Client: An aspartate sits between two leucines at the site I want to cover on a MerR family transcriptional regulator from Vibrio.

The target is: MTISMTKTHPGMSIESGYPITISNLAKAADNSVHTVRNYLAEGLISAYSKTKGGYWLFDETALDRLTLIRAAMVAGLRLQDIKPLLSALVLPDHR

My starting minibinder is: FKREVVRKVGEKFKGKIGTESDKEFLMNLLLFLLEGGSDFDAFRRKHNLSPHQERLLQEAKEIYEEVRAQQ

Co-folded model of the target and the binder:
């Protein structure tokens, strides 16, 4: 269990940066929330934690992963190329 | 810093990734950069790169150095 990483303010301020909401993650990665949600469902990114209110929070690892995926797609790879390579090369967080 | 390098590398390599080996090279390179890698000679020695991939790696190194110089 992570320590309390939320400090409620008016708006979406959750501590001094990370972890962040899916909306803020999508904005940081210049992706739609729909795209980010699809990547989460496919296992391409992982959430850092889940709040008591039931929504997911993400750390910089998720942003790094989105940045990698976008760069690969810009270079011409398709998601079908990226998924198996990413699974083989990048390990999820370990306990 | 590292994410900016990764973005620029992706843009630079557009149209240059053709083979399945090139795709594997790209993914290894992007992960290396995101993990904070800076020893491009070590990367080159670890992976058996084609002449095309050697040139791409040099381009990535130049991008890395350019972005670093803007710090």
């Amino acid at each position: 269990m992570t320590i309390s990483m939320t400090k409620t303010h008016p708006g979406m301020s959750i501590e001094s940066g990370y972890p962040i909401t899916i909306s803020n993650l999508a904005k940081a990665a210049d992706n739609s929330v729909h795209t980010v949600r699809n990547y989460l469902a496919e296992g391409l990114i992982s959430a850092y934690s889940k709040t008591k209110g039931g929504y997911w929070l993400f750390d910089e690892t998720a942003l790094d992963r989105l940045t990698l995926i976008r760069a690969a797609m810009v270079a011409g790879l398709r998601l079908q190329d990226i998924k198996p390579l990413l699974s083989a090369l990048v390990l999820p967080d370990h306990r | 810093f590292k994410r900016e390098v990764v973005r620029k590398v992706g843009e630079k390599f557009k149209g240059k990734i053709g083979t399945e080996s090139d795709k594997e090279f790209l993914m290894n390179l992007l992960l290396f950069l995101l993990e904070g890698g800076s020893d491009f000679d070590a990367f080159r020695r670890k992976h058996n790169l084609s002449p095309h991939q050697e040139r791409l790696l040099q381009e990535a190194k130049e991008i890395y150095e350019e972005v670093r110089a803007q710090q």

Consultant: That is the target's Asp81, between Leu77 and Leu85. Structures here are computed, not measured, as is every verdict on whether binding rises, falls or holds. Swapped residues are the binder's, and their partners the target's. Each candidate faces the reference, the best design so far.

Client: Take p.Val6Ala + p.Lys12Arg + p.Met27Lys. Val6 meets Thr67, Lys12 has no partner, and Met27 lies against Leu68, Leu77, Leu85 and Leu86.

Consultant: It is predicted to bind worse. Lys27 hydrogen-bonds to Asp81's backbone but leaves Leu68 and Leu86, and Ala6 only grazes Thr67. Thinner nonpolar contact may be responsible.

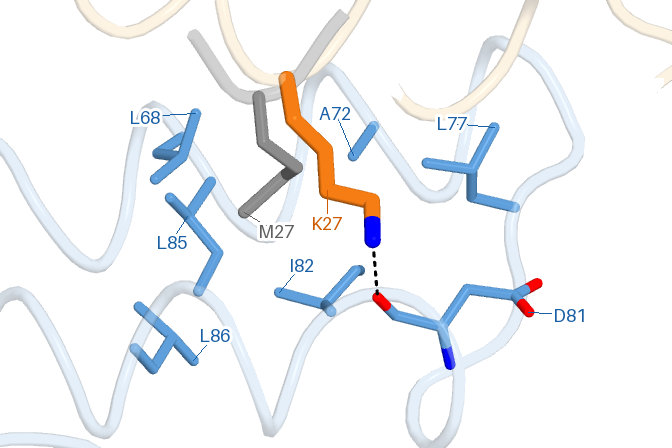
The site of p.Met27Lys near Asp81 and Leu85, with the old side chain gray, the new orange and target residues blue. Only one of the repeated predictions is pictured each time, with dashes for its possible hydrogen bonds; the discussion ignores those that don't recur across predictions.

Client: And p.Arg7Tyr + p.Glu24Lys + p.Met27Trp? Arg7 brushes Thr67, and Glu24 rests on Leu85.

Consultant: The prediction is level. Trp27 reaches Ala72 and Ile82, and Tyr7 meets Thr67 and target Arg70. Those gains may offset binder Lys2 losing its salt bridge to Asp64.

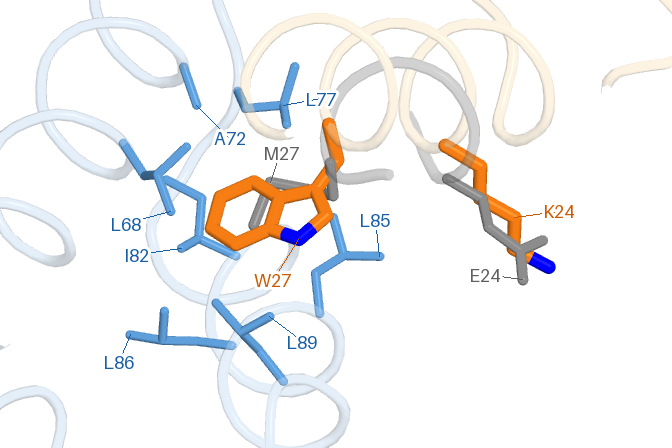
Swaps p.Met27Trp + p.Glu24Lys near Ile82 and Leu85.

Client: What about p.Val6Ala + p.Asn28Asp + p.Glu54Gln? Asn28 touches Leu89, while Glu54 touches nothing.

Consultant: Predicted binding holds about steady. Ala6 and Asp28 largely let go of their partners, so those contacts seem dispensable here.

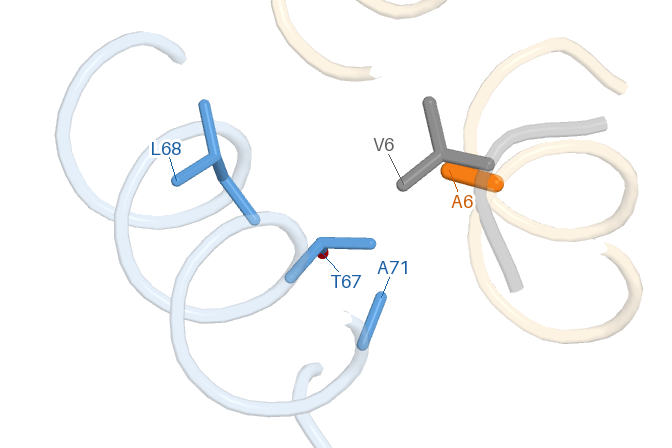
Swap p.Val6Ala near Thr67 and Ala71.

Client: Try p.Phe13Leu + p.Ile17Tyr + p.Met27Tyr. Phe13 skims Ala75, and Ile17 leans on Leu77.

Consultant: This comes out behind in the prediction. Both tyrosines miss Leu77, and binder Leu30 and Leu31 lose Leu68, suggesting poorer seating on the leucines.

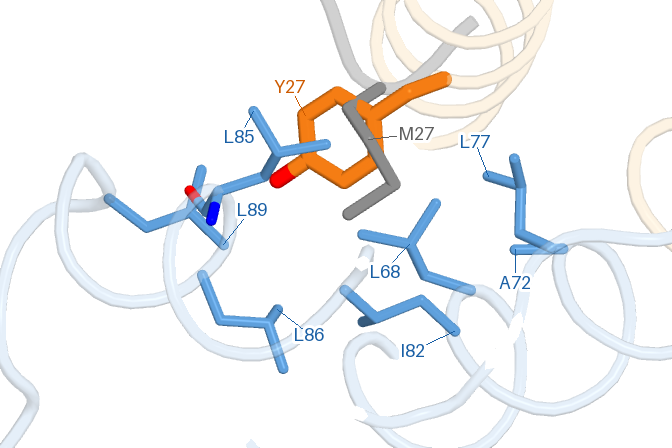
Swap p.Met27Tyr near Leu68 and Leu85.

Client: Then p.Arg3Ala + p.Leu26Tyr + p.Leu31Met? Arg3 pairs with Asp64 and touches Leu63 and Thr67. Leu26 covers Ala72 and Leu77; Leu31 covers Leu68, Leu89 and Val90.

Consultant: By the model, it is less likely to bind. Tyr26 hydrogen-bonds to Ala71's backbone but gives up Leu77, Met31 drops Val90, and Ala3 cannot form a salt bridge. Any of these could contribute.

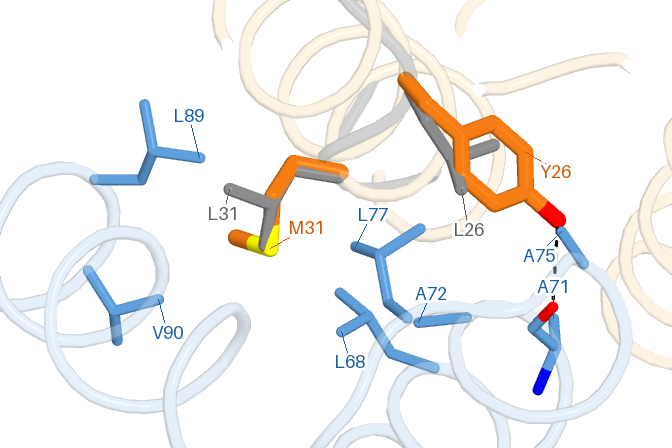
Swaps p.Leu26Tyr + p.Leu31Met near Ala71 and Leu89.

Client: How about p.Lys14Arg + p.Leu34Met + p.Gln70Asn? Lys14 grazes Val74 and Ala75, Leu34 contacts Asp64 and Leu68, and binder Gln70 is free.

Consultant: It is predicted to bind better, and all three swaps enter the reference. Met34 adds Thr67, and binder Leu31 gains Leu86. Methionine's flexible chain plausibly fits this helix face well, though its effect isn't isolated.

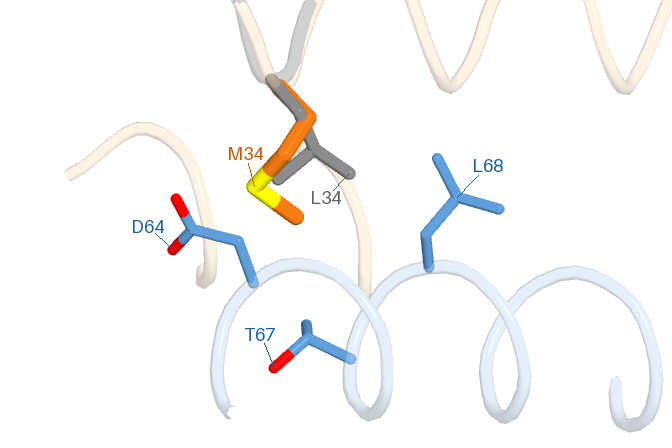
Swap p.Leu34Met near Asp64, Thr67 and Leu68.

Client: From there, p.Arg7Gln + p.Phe13Trp + p.Met27Asn? Arg7 and Phe13 remain peripheral; Met27 now touches Leu77, Ile82, Leu85 and Leu86.

Consultant: Expected affinity falls sharply. Asn27 keeps only Leu85, and neighboring binder residues lose Ala72 and Leu89. A short polar side chain probably leaves this greasy patch unfilled.

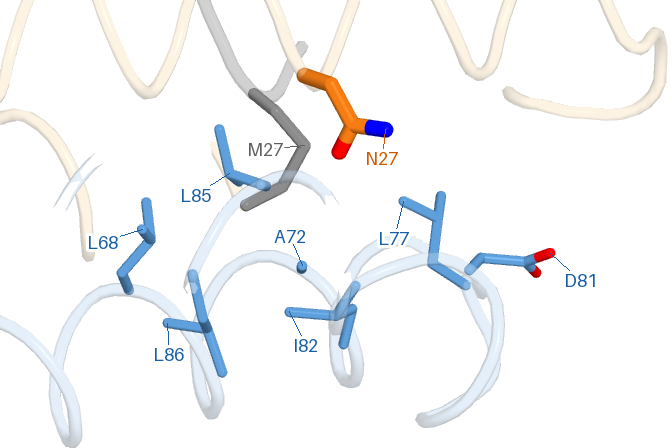
Swap p.Met27Asn near Leu77, Ile82 and Leu85.

Client: And p.Phe13His + p.Ile17Ser + p.Met27Tyr, with Ile17 and Met27 both starting on Leu77?

Consultant: It lands far behind in the prediction. Ser17 hydrogen-bonds to Ala75's backbone, but neither it nor Tyr27 holds Leu77. The polar gain apparently cannot replace that coverage.

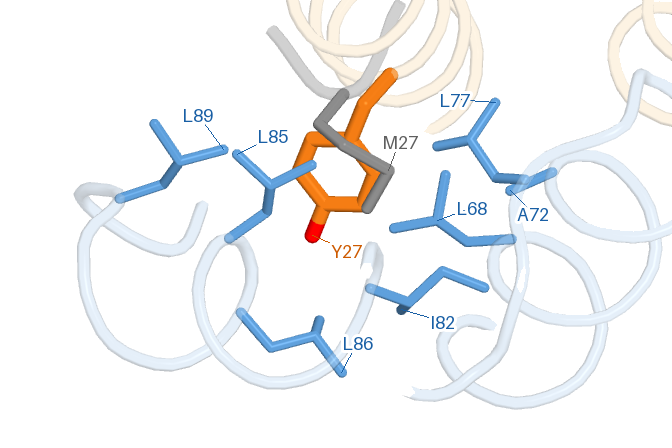
Swap p.Met27Tyr near Leu68, Leu85 and Leu89.

Client: Consider p.Phe13His + p.Arg14Leu + p.Met34Phe. The first two positions skim Ala75; Met34 spans Asp64, Thr67 and Leu68.

Consultant: The model makes binding much less likely. Phe34 retains only Asp64, so a rigid ring may fit badly there.

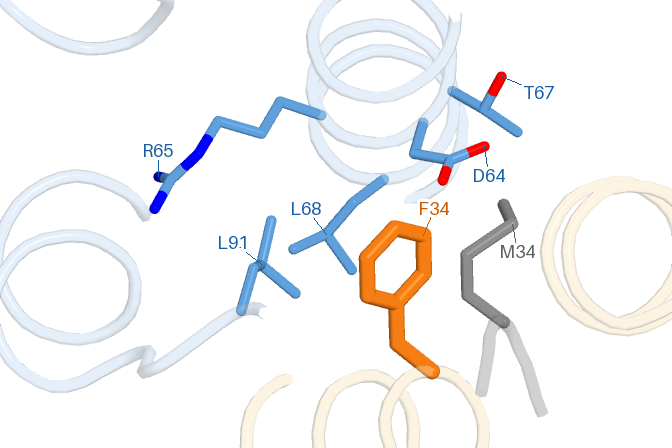
Swap p.Met34Phe near Asp64 and Leu68.

Client: What of p.Val6Ile + p.Lys23Arg + p.Glu24Leu? Val6 touches Thr67, Glu24 touches Leu85, and Lys23 lies over Leu77, salt-bridged to Asp81.

Consultant: These are expected to reduce affinity. Arg23 keeps the bridge but approaches target Arg78, possibly bringing repulsion, while Leu24 loses Leu85.

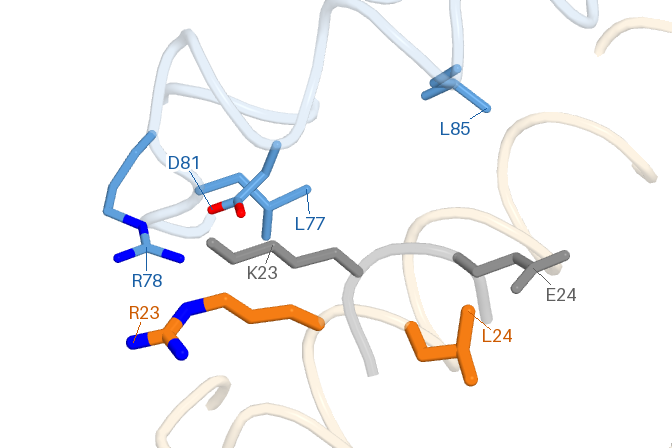
Swaps p.Lys23Arg + p.Glu24Leu near Arg78, Asp81 and Leu85.

Client: Now p.Arg3Gln + p.Arg14Tyr + p.Leu31Ile. Arg3 bridges to Asp64, Arg14 skims Val74, and Leu31 meets Leu68, Leu86 and Leu89.

Consultant: Predicted binding is worse. Gln3 trades the salt bridge for a hydrogen bond, Ile31 misses Leu86, and binder Met34 loses Leu68. Isoleucine's earlier branching may disturb the fit.

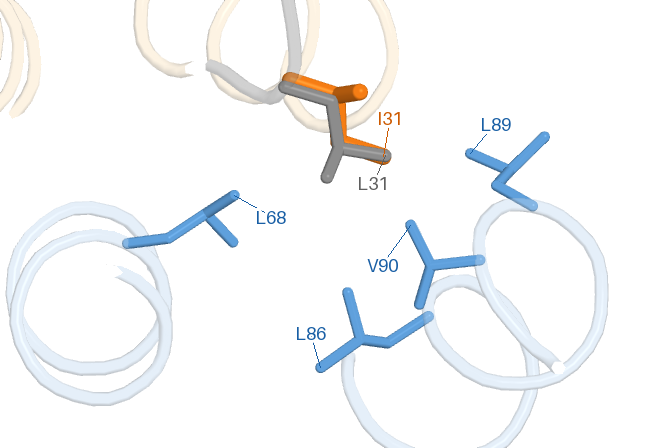
Swap p.Leu31Ile near Leu68, Leu86 and Leu89.

Client: And p.Val6Ile + p.Met27Ala + p.Met34Leu? Val6 and Met34 share Thr67, and Met27 stretches from Leu77 to Leu86.

Consultant: It trails the reference in the prediction. Ala27 reaches only Leu85, and Leu34 lacks Thr67. Shorter side chains probably cover too little.

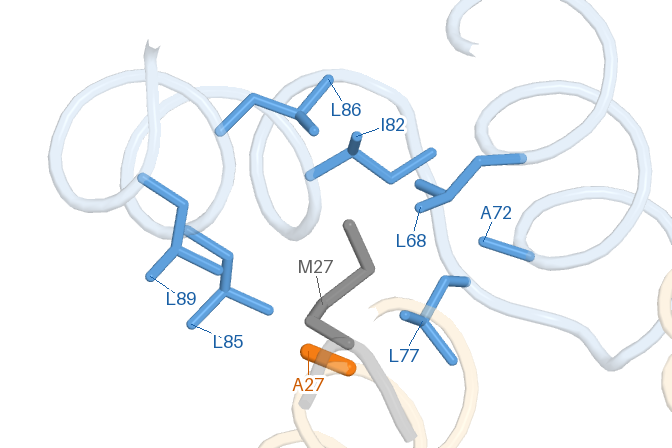
Swap p.Met27Ala near Leu77, Leu85 and Leu86.

Client: Suppose p.Arg14Lys + p.Leu26Phe + p.Asn28Asp. Arg14 grazes Ala75, Leu26 meets Ala72 and Leu77, and Asn28 meets Leu89.

Consultant: Binding becomes less likely, by the model. Phe26 adds Ala71 and Ala75, yet Asp28 detaches and binder Leu31 loses Leu86. The ring may shift its helix.

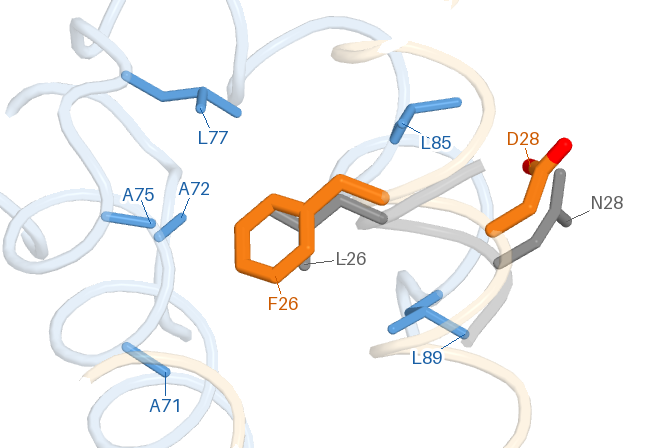
Swaps p.Leu26Phe + p.Asn28Asp near Ala72 and Leu89.

Client: What happens with p.Val6Glu + p.Ile17Gly + p.Leu30Val? Val6 touches Thr67, Ile17 touches Leu77, and Leu30 nestles among Leu68, Ala71 and Ala72.

Consultant: It is predicted to bind far worse. The model finds no reliable arrangement, so contacts cannot explain it. Shrinking nonpolar side chains while adding a charge is a plausible cause.

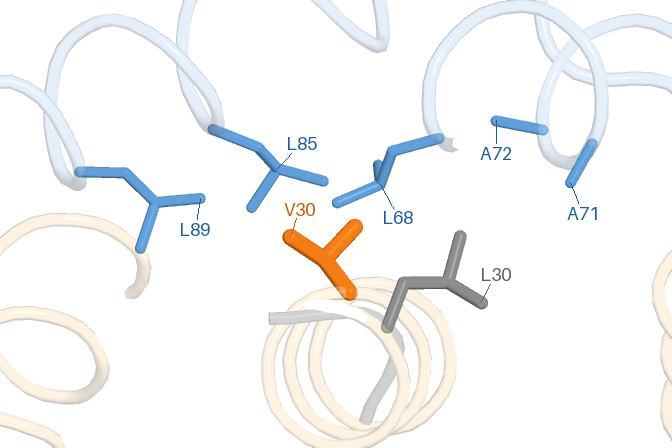
Swap p.Leu30Val near Leu68, Ala71 and Ala72.

Client: Try p.Arg14Tyr + p.Ile17Ala + p.Asn28His, whose old residues lie by Val74, Leu77 and Leu89 respectively.

Consultant: Affinity is expected to drop. Ala17 scarcely reaches Leu77, His28 leaves Leu89, and binder Leu26 loses Ala72, suggesting a looser interface.

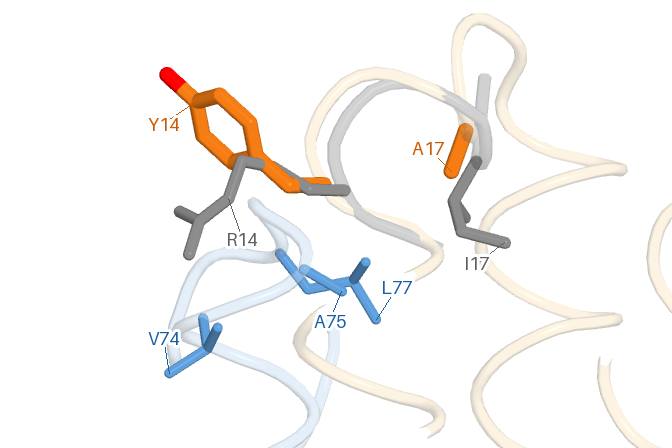
Swaps p.Arg14Tyr + p.Ile17Ala near Val74, Ala75 and Leu77.

Client: And p.Glu11Tyr + p.Phe13Tyr + p.Met34Tyr? Glu11 rests on Val74, Phe13 skims Ala75, and Met34 spans Asp64, Thr67 and Leu68.

Consultant: The prediction puts it far behind. Tyr34 misses Thr67, and binder Leu31 loses Leu68 and Leu86. A ring at 34 again looks awkward, although both such candidates also replace Phe13.

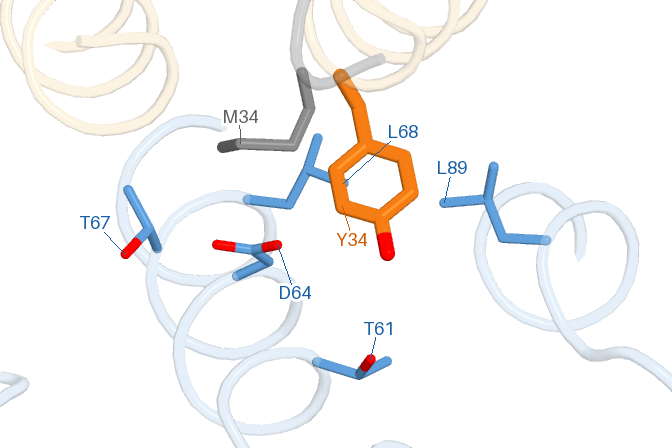
Swap p.Met34Tyr near Asp64, Thr67 and Leu68.

Client: How does p.Lys2Arg + p.Met27Ala + p.Ala42Glu fare? Lys2 pairs with Asp64, Met27 covers Leu77 and Leu85, and Ala42 has no partner.

Consultant: It is predicted to bind worse. Arg2 preserves the salt bridge, but Ala27 hardly reaches the target, again suggesting that this position needs length.

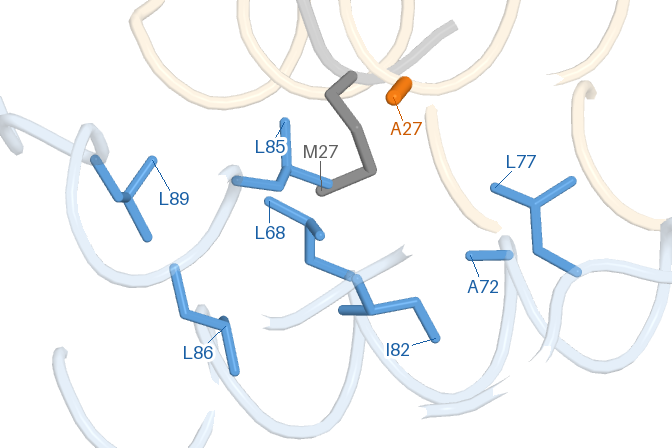
Swap p.Met27Ala near Leu77 and Leu85.

Client: What about p.Arg3Ala + p.Glu11Asp + p.Glu24Arg, where the old residues engage Asp64, Val74 and Leu85 respectively?

Consultant: Expected affinity is essentially unchanged. Arg24 keeps Leu85, Asp11 loosens from Val74, and both binder positions 2 and 3 lose their bridges to Asp64. Those bridges seem expendable here, unless another swap compensates.

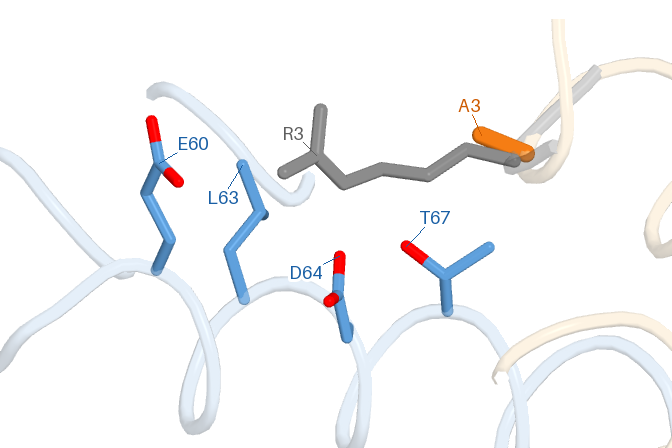
Swap p.Arg3Ala near Leu63, Asp64 and Thr67.

Client: And p.Phe1Met + p.Lys8Arg + p.Met27Lys? Phe1 and Lys8 have no steady partners; Met27 touches Leu77, Ile82, Leu85 and Leu86.

Consultant: This comes out ahead in the prediction, and all three swaps are kept. Lys27 lies along Leu77 and Leu85 and hydrogen-bonds to Asp81's backbone. Binder Leu31 gains Leu85 and Ala88, and Met34 gains Leu89, though Ile17 leaves Leu77. Lysine offers a nonpolar stem with a polar tip, but it also appears in a losing candidate, so any benefit probably depends on the accompanying residues.

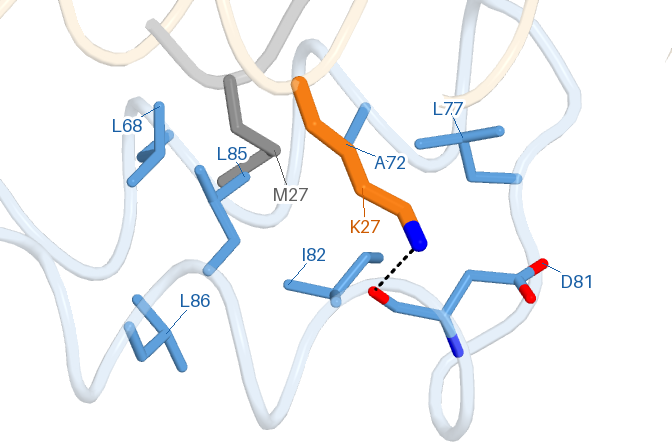
Swap p.Met27Lys near Leu77, Asp81 and Leu85.

Client: Which design is best overall?

Consultant: That one, carrying p.Phe1Met + p.Lys8Arg + p.Lys14Arg + p.Met27Lys + p.Leu34Met + p.Gln70Asn. It is predicted to bind far better than the start, with a confidently modelled interface.

Its sequence is: MKREVVRRVGEKFRGKIGTESDKEFLKNLLLFLMEGGSDFDAFRRKHNLSPHQERLLQEAKEIYEEVRANQ

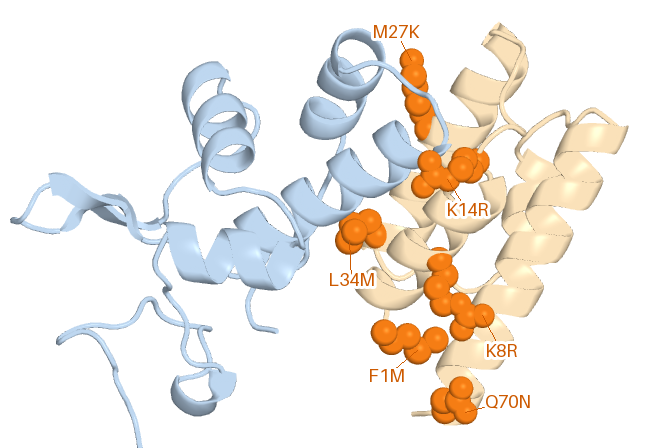
The final complex, with the target pale blue, the binder pale orange and side chains differing from the start as orange spheres.

Client: So what does this target want?

Consultant: The predictions favor a mostly nonpolar, non-aromatic face on the binder's second helix: Leu26 on Leu77, Leu30 against Leu68, Ala71 and Ala72, Leu31 on Leu85, Ala88 and Leu89, and flexible Met34 across Thr67 and Leu68. Position 27 suits a long side chain, methionine or, in the right setting, lysine; tryptophan is tolerated. Binder Lys23 pairs with Asp81, while the bridges from Lys2 and Arg3 to Asp64 look less essential.

They disfavor alanine, asparagine or tyrosine at 27, rings at 26 or 34, and replacing Phe13 or Ile17. Since swaps always come in groups, each preference remains an inference.